# Fitting a nanobody to a phage DUF2958 protein

How can a binder cover a greasy surface while accommodating the polar groups scattered across it? This site on a DUF2958 domain-containing protein, from an uncultured Caudovirales phage, mixes aromatic rings and valines with glutamates and exposed backbone.

Target sequence: METQKAKRKHQLLTQEIKAKLQPLYNSEKHPEMEAIAQVKFFSPYSQWTWYAIEFDGVDTFWGLVDGFEMEYGYFSYSELEAVSVFGGVPAVERDCYWSPRPVKEIEAEILSRAVRV

Starting nanobody: QVQLAETGGGLVQPGGARTLSCAASESVDKFLLMGWYRQAPGKPRELVAEILSDGSNYYGDSLKGRFTISRDNAANTVNLQMNNLAPEDTALYYCNAKLIGATGFRTYWGQGTQVTVSS

The predicted pose of the binder on its target:
């Protein structure tokens, strides 16, 4: 009787966070509105970070992804939830010490850290 | 599009050894993990071993220390050394890789290489 693999300490997506996420294509339809990232996901086993801005209510996010390059894109809740290492350890977590922010501020911070010579 | 190519399969006598190699079309250090699965006829595919980008590894329960996974960054391969092979190790061995990207993660499979352990 022993747990070799850890369960996720906190849910990736709470009802409070779902309620704050805008619907898909909101930024396209309303360019005058400032885009706010509502939740940050990360992998403790990599440098990858996902900042979700929009959600379709079911599975598809749109947001800012900071991996090998910074880019905007669509990503799947169920894929982030399911990905594991070591035969069952969740590879993606929600950053519970992070608060919603304008995505332009996040972009600026990422760019200020990206030094290439 | 990531491509994975397995080599090293073939016929082996019981008690023998084999090293399988998986070459990737992308740098092996870009993947979250790479690993090996196997499938014998009529059975589900099972995890044999996996290695993460930081070098940590994991082995399926049935291997009992007979197999070793390693990454060779210079050759851009992930290798599976198999020792003390037995007929139950006969299977099609697949290389697997998981890449994280902007659109989520992608899982890639090789075509497989056959290992046959015969008396």
């Amino acid at each position: 009787m022993e747990t070799q693999k850890a369960k996720r300490k906190h849910q990736l997506l709470t009802q409070e966070i779902k309620a704050k996420l805008q619907p898909l294509y909101n930024s396209e339809k309303h360019p005058e509105m400032e885009a706010i990232a509502q939740v940050k996901f990360f992998s403790p086993y990599s440098q990858w970070t996902w900042y979700a801005i929009e959600f379709d209510g079911v599975d598809t996010f749109w947001g800012l992804v900071d991996g090998f390059e910074m880019e905007y894109g669509y990503f799947s809740y169920s894929e982030l939830e399911a990905v594991s290492v070591f035969g069952g350890v969740p590879a993606v977590e929600r950053d519970c010490y992070w608060s919603p922010r304008p995505v332009k501020e996040i972009e600026a911070e990422i760019l200020s850290r990206a030094v290439r010579v | 599009q990531v491509q994975l190519a397995e080599t090293g399969g073939g016929l082996v006598q019981p008690g023998g050894a084999r090293t399988l190699s998986c070459a990737a079309s992308e740098s092996v250090d870009k993947f979250l993990l790479m690993g090996w699965y196997r499938q014998a006829p009529g059975k589900p595919r099972e995890l044999v071993a996996e290695i993460l980008s930081d070098g940590s590894n994991y082995y399926g329960d049935s291997l009992k220390g007979r197999f070793t996974i390693s990454r060779d960054n210079a050759a851009n391969t992930v290798n599976l050394q198999m020792n003390n092979l037995a007929p139950e190790d006969t299977a099609l061995y697949y290389c697997n890789a998981k890449l994280i990207g902007a659109t989520g993660f992608r899982t890639y499979w090789g075509q497989g290489t056959q290992v046959t352990v015969s008396s």

Residues are numbered sequentially along each chain, without an antibody scheme. Initially, the binder's CDR1 meets target Tyr45, Phe68 and Val85, its CDR2 gathers around target Phe86, and its CDR3 reaches target Trp48, Trp50, Glu71, Glu79 and Val83.

All structures are modelled, and every effect on binding is predicted from them, not measured. Each candidate is built from the best design so far, called the reference, and compared with it.

## 1. Positions 30 and 101

Problem: What follows from swapping lysine 30 to arginine in CDR1 and glycine 101 to valine in CDR3?

Solution: The candidate ranks better and becomes the reference. Both positions keep their partners, target Phe68 for Arg30 and, lightly, Trp48 and Trp50 for Val101. Binder Ala102 and Thr103 gain backbone hydrogen bonds to target Trp50 and Ser76. Valine may steady the loop, though neither swap is isolated.

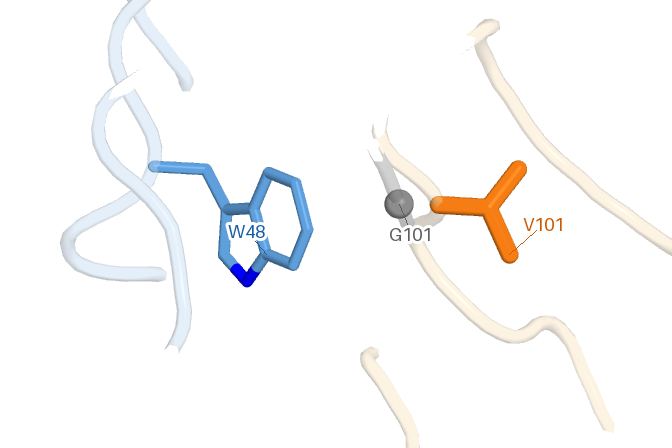
Glycine 101 to valine beside target Trp48, with the old residue gray, the new orange and the target blue. Each close-up shows one of several predicted models, with close polar atoms joined by dashes; a bond that most other predictions lack is treated as absent in the text.

## 2. Positions 100 and 104

Problem: How does CDR3 respond to changing isoleucine 100 to valine and glycine 104 to proline?

Solution: Predicted affinity falls sharply. Binder Ile100 rests against target Trp48 and Trp50 in the reference, but this candidate cannot be placed reliably. A shorter side chain or a constrained backbone could be responsible.

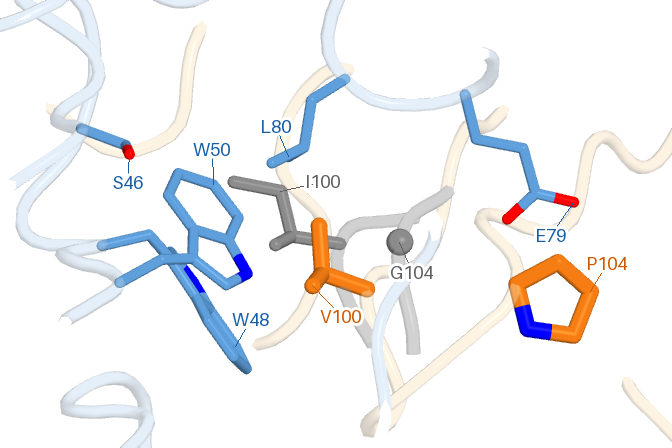
Isoleucine 100 to valine and glycine 104 to proline, with target Trp48, Trp50 and Glu79.

## 3. Positions 102 and 105

Problem: What about alanine 102 to tyrosine with phenylalanine 105 to asparagine, both in CDR3?

Solution: This pair ranks worse. Tyr102 trades target Glu71 for Trp48, Val65 and Tyr74. Asn105 retains only target Val83, losing other hydrophobic contacts and a backbone hydrogen bond to Glu79. Either swap could carry the cost.

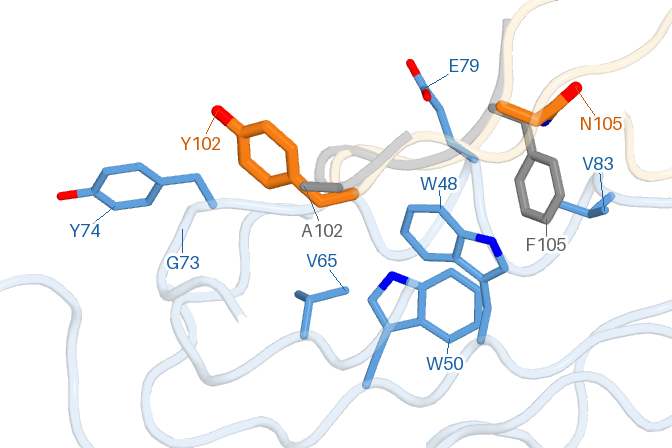
Alanine 102 to tyrosine and phenylalanine 105 to asparagine, with target Trp48, Tyr74 and Val83.

## 4. Position 57

Problem: Does swapping asparagine 57 to tyrosine in CDR2 matter?

Solution: The ranking hardly moves, and the reference stays. Asparagine has no lasting contact and tyrosine only grazes target Phe86, suggesting a peripheral position.

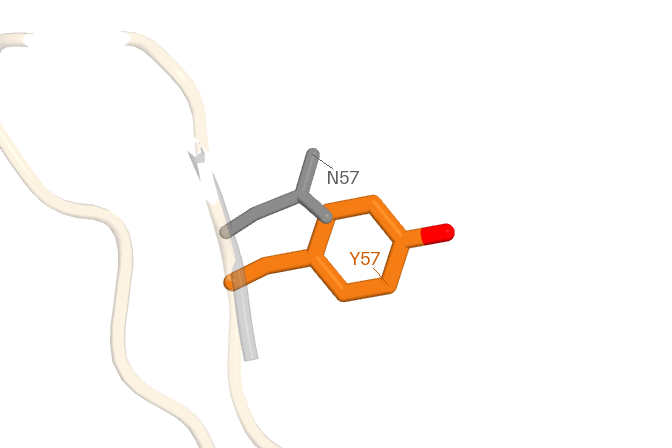
Asparagine 57 to tyrosine, with no target residue near enough to draw.

## 5. Position 105

Problem: What does changing phenylalanine 105 to alanine do?

Solution: Predicted affinity rises, and the swap is kept. Ala105 gives up target Trp50, Leu80 and Val92 but retains Val83 and the backbone bond to Glu79. Binder Lys98 gains hydrogen bonding to target Ser84. Perhaps the loop settles more easily without the ring.

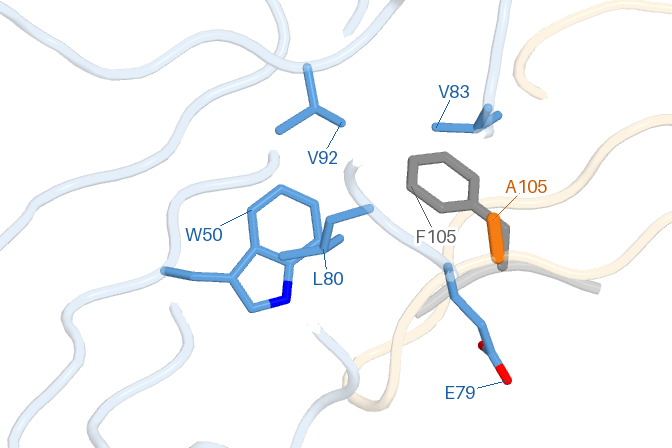
Phenylalanine 105 to alanine among target Trp50, Glu79, Leu80, Val83 and Val92.

## 6. Position 106

Problem: What comes of reversing a CDR3 charge, arginine 106 to glutamate?

Solution: The candidate ranks about level, so arginine stays. The salt bridge to target Glu79 disappears, which suggests it contributes little, as is common for ion pairs exposed to water.

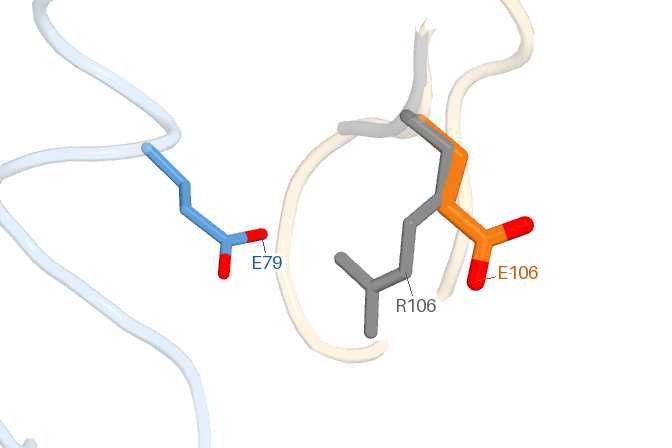
Arginine 106 to glutamate beside target Glu79.

## 7. Positions 52 and 101

Problem: How does leucine 52 to tyrosine in CDR2 fare alongside valine 101 to alanine?

Solution: It ranks far worse. Tyr52 exchanges target Tyr45 for Val85, stays against Phe86 and hydrogen bonds to its backbone. Ala101 still brushes the target tryptophans. These contacts do not explain so large a drop.

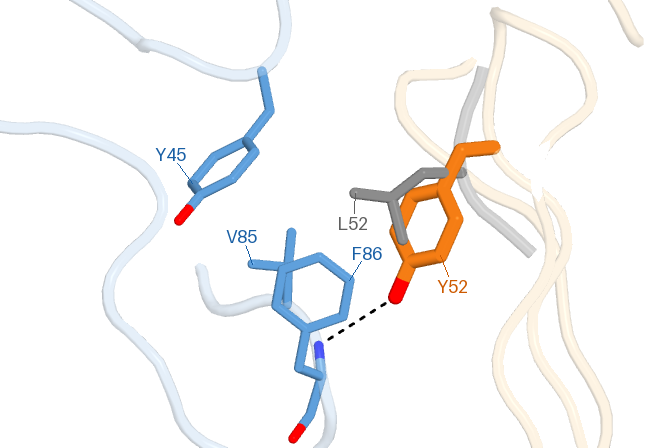
Leucine 52 to tyrosine near target Tyr45, Val85 and Phe86.

## 8. Positions 58 and 102

Problem: What happens with tyrosine 58 to arginine in CDR2 and alanine 102 to proline?

Solution: Predicted affinity holds roughly steady, and neither is kept. Arg58 stays against target Phe86 and adds a bond to its backbone, while Pro102 adds contact with target Trp48 and Glu71. Lost hydrogen bonds to target Ser84 and Glu79 may offset the gains.

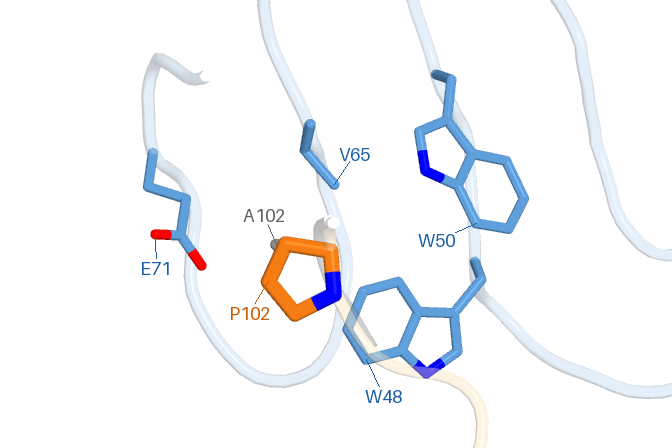
Alanine 102 to proline among target Trp48, Trp50, Val65 and Glu71.

## 9. Positions 98 and 100

Problem: What if CDR3 takes lysine 98 to tyrosine and isoleucine 100 to tyrosine?

Solution: A large fall in predicted affinity follows. Tyr100 reaches beyond the target tryptophans to Ser46, Val83 and Val92, and hydrogen bonds to Ser43. However, Tyr98 drops the bonds to target Ser84, and binder Ala102 loses its bond to Trp50. Fitting both rings may distort the loop.

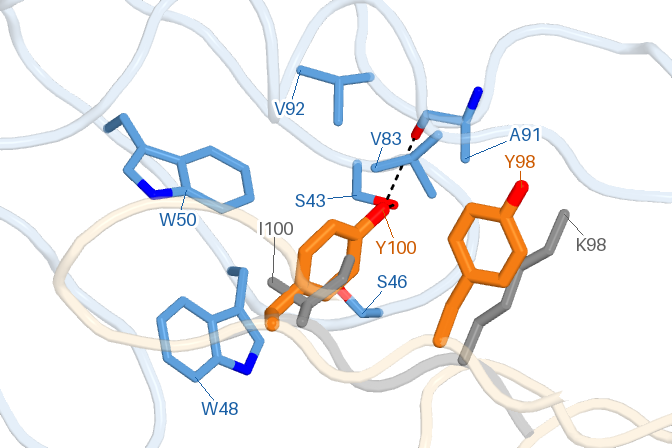
Lysine 98 to tyrosine and isoleucine 100 to tyrosine, with target Ser43, Trp48, Trp50 and Val83.

## 10. Positions 56 and 103

Problem: Where do serine 56 to valine in CDR2 and threonine 103 to leucine in CDR3 leave the design?

Solution: Together they rank far worse. Val56 merely skims target Phe86. Leu103 keeps the backbone pairing with target Ser76 and adds Phe75 and Glu79, while binder Ala105 loses its Glu79 bond. The contacts leave the size of the fall unexplained.

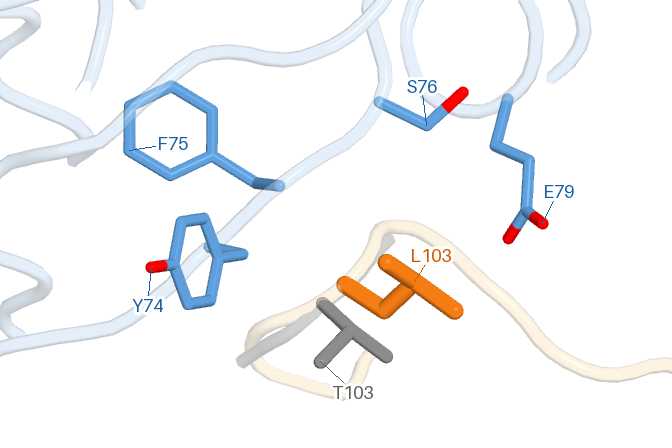
Threonine 103 to leucine beside target Phe75, Ser76 and Glu79.

## 11. Positions 33 and 100

Problem: What results from leucine 33 to proline in CDR1 and isoleucine 100 to proline?

Solution: Predicted affinity falls steeply, and no dependable complex emerges. The original side chains cover target Val85, Trp48 and Trp50. Proline offers less reach and removes a backbone hydrogen-bond donor, so either swap might disrupt its loop.

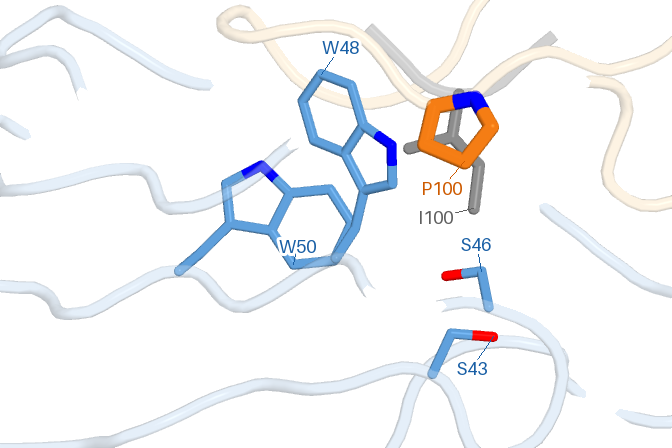
Isoleucine 100 to proline near target Ser43, Ser46, Trp48 and Trp50.

## 12. Positions 100 and 102

Problem: How do isoleucine 100 to leucine and alanine 102 to arginine compare with the reference?

Solution: They rank better and both carry forward. Leu100 keeps the target tryptophans. Arg102 preserves the backbone bond to target Trp50, lies along Val65 and Gly73, forms a salt bridge with Glu71 and bonds to the Tyr74 backbone. Arginine's long, positively tipped chain plausibly suits this patch, although leucine may contribute.

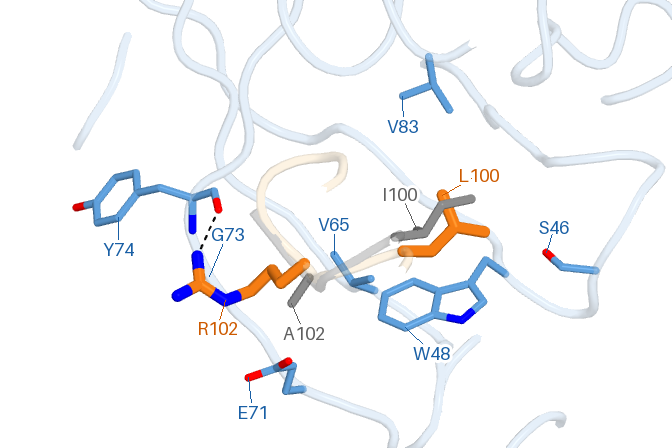
Isoleucine 100 to leucine and alanine 102 to arginine, with target Trp48, Val65, Glu71 and Tyr74.

## 13. Positions 32 and 99

Problem: What is the effect of leucine 32 to lysine in CDR1 with leucine 99 to phenylalanine in CDR3?

Solution: The candidate ranks far worse, and its placement is uncertain. In the reference, Leu32 covers target Tyr45 and Val85, and Leu99 meets target Phe68. Burying a charge or crowding in a ring could spoil that fit.

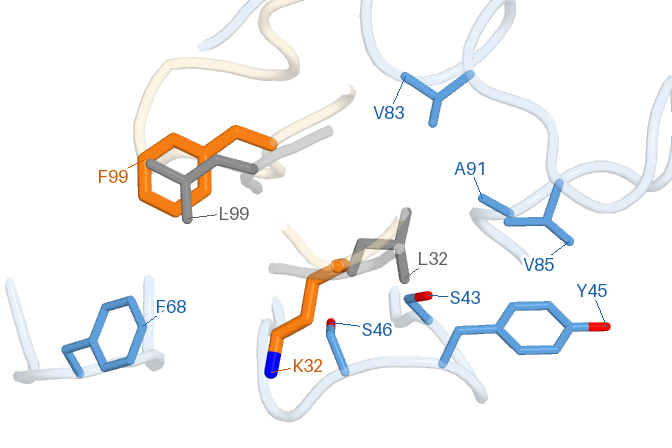
Leucine 32 to lysine and leucine 99 to phenylalanine, with target Tyr45, Phe68 and Val85.

## 14. Positions 98 and 100

Problem: What about lysine 98 to isoleucine with leucine 100 to phenylalanine?

Solution: Predicted affinity rises, making this the reference. Ile98 surrenders the hydrogen bonds to target Ser84, while Phe100 extends from the target tryptophans to Ser43, Ser46, Val83 and Val92. Fuller occupation of this pocket is a plausible cause, but the swaps are not separated.

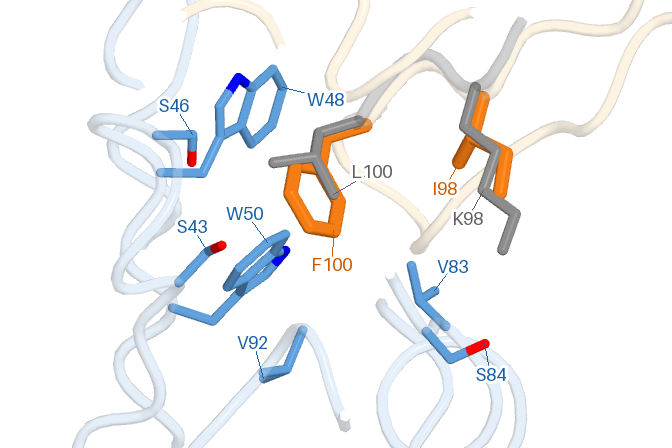
Lysine 98 to isoleucine and leucine 100 to phenylalanine, with target Trp48, Trp50, Ser84 and Val92.

## 15. Positions 53 and 58

Problem: Do serine 53 to threonine and tyrosine 58 to phenylalanine, both in CDR2, shift the ranking?

Solution: It is essentially unchanged, and the reference stands. Thr53 loses serine's bond to the target Tyr45 backbone, while Phe58 keeps target Phe86 and adds Gly87. Neither that bond nor the tyrosine hydroxyl appears essential.

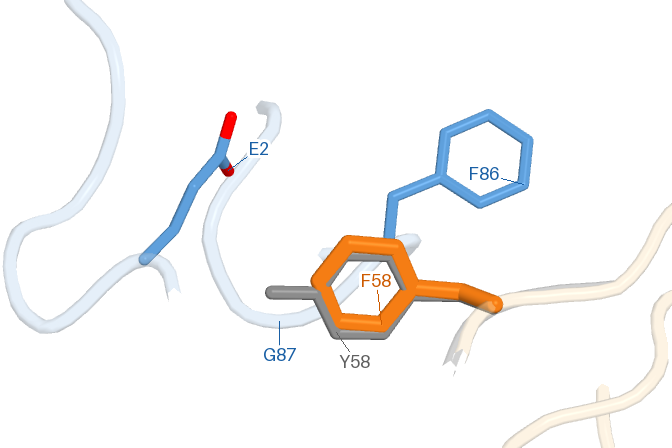
Tyrosine 58 to phenylalanine beside target Phe86 and Gly87.

## 16. Positions 100 and 106

Problem: What follows from phenylalanine 100 to tyrosine and arginine 106 to histidine?

Solution: The pair ranks worse. Tyr100 keeps the pocket contacts and adds hydrogen bonds to target Ser43 and the Ala91 backbone, while His106 loses the salt bridge to target Glu79. Losing that bridge matters little in candidate 6, so the cost of burying a hydroxyl is the likelier, though unproven, explanation.

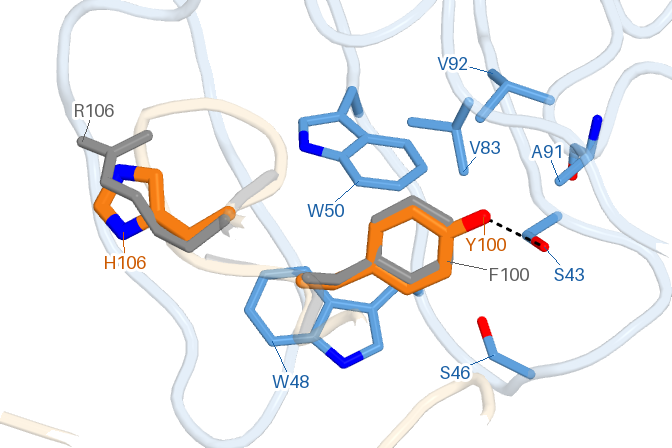
Phenylalanine 100 to tyrosine and arginine 106 to histidine, with target Ser43, Trp48, Trp50 and Ala91.

## What the target asks of a binder

Candidate 14 is the best overall, ranking far better than the start with a confidently modelled interface. It carries Arg30, Ile98, Phe100, Val101, Arg102 and Ala105.

Final sequence: QVQLAETGGGLVQPGGARTLSCAASESVDRFLLMGWYRQAPGKPRELVAEILSDGSNYYGDSLKGRFTISRDNAANTVNLQMNNLAPEDTALYYCNAILFVRTGARTYWGQGTQVTVSS

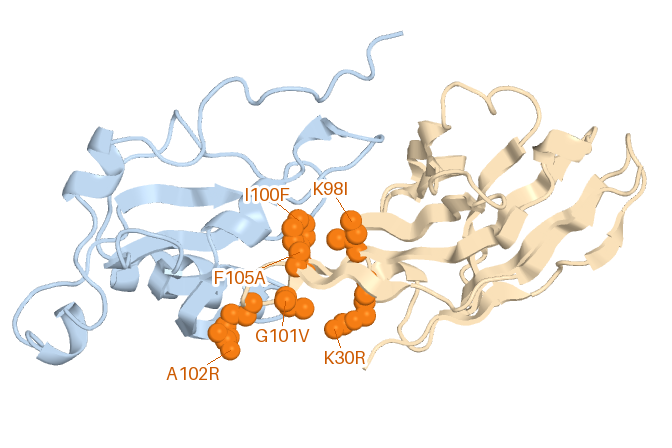
The final complex, with the target pale blue, the binder pale orange and the changed side chains as orange spheres.

The predictions favor a CDR3 with a nonpolar ring at 100 against target Trp48 and Trp50, arginine at 102 beside target Glu71, and a small side chain at 105. Of these, only alanine 105 is tested alone. Backbone hydrogen bonds secure this loop to target Trp50, Ser76 and Glu79. Binder leucines 32, 33, 52 and 99 cover the hydrophobic surface formed by target Tyr45, Phe68, Val85 and Phe86, while binder positions 57, 58 and 106 appear tolerant.

On the evidence of paired swaps, the predictions disfavor proline at 33, 100 or 104, lysine at 32, tyrosine at 52 or 100, phenylalanine at 99 and leucine at 103. They seem to reward a snug hydrophobic fit more than extra hydrogen bonds.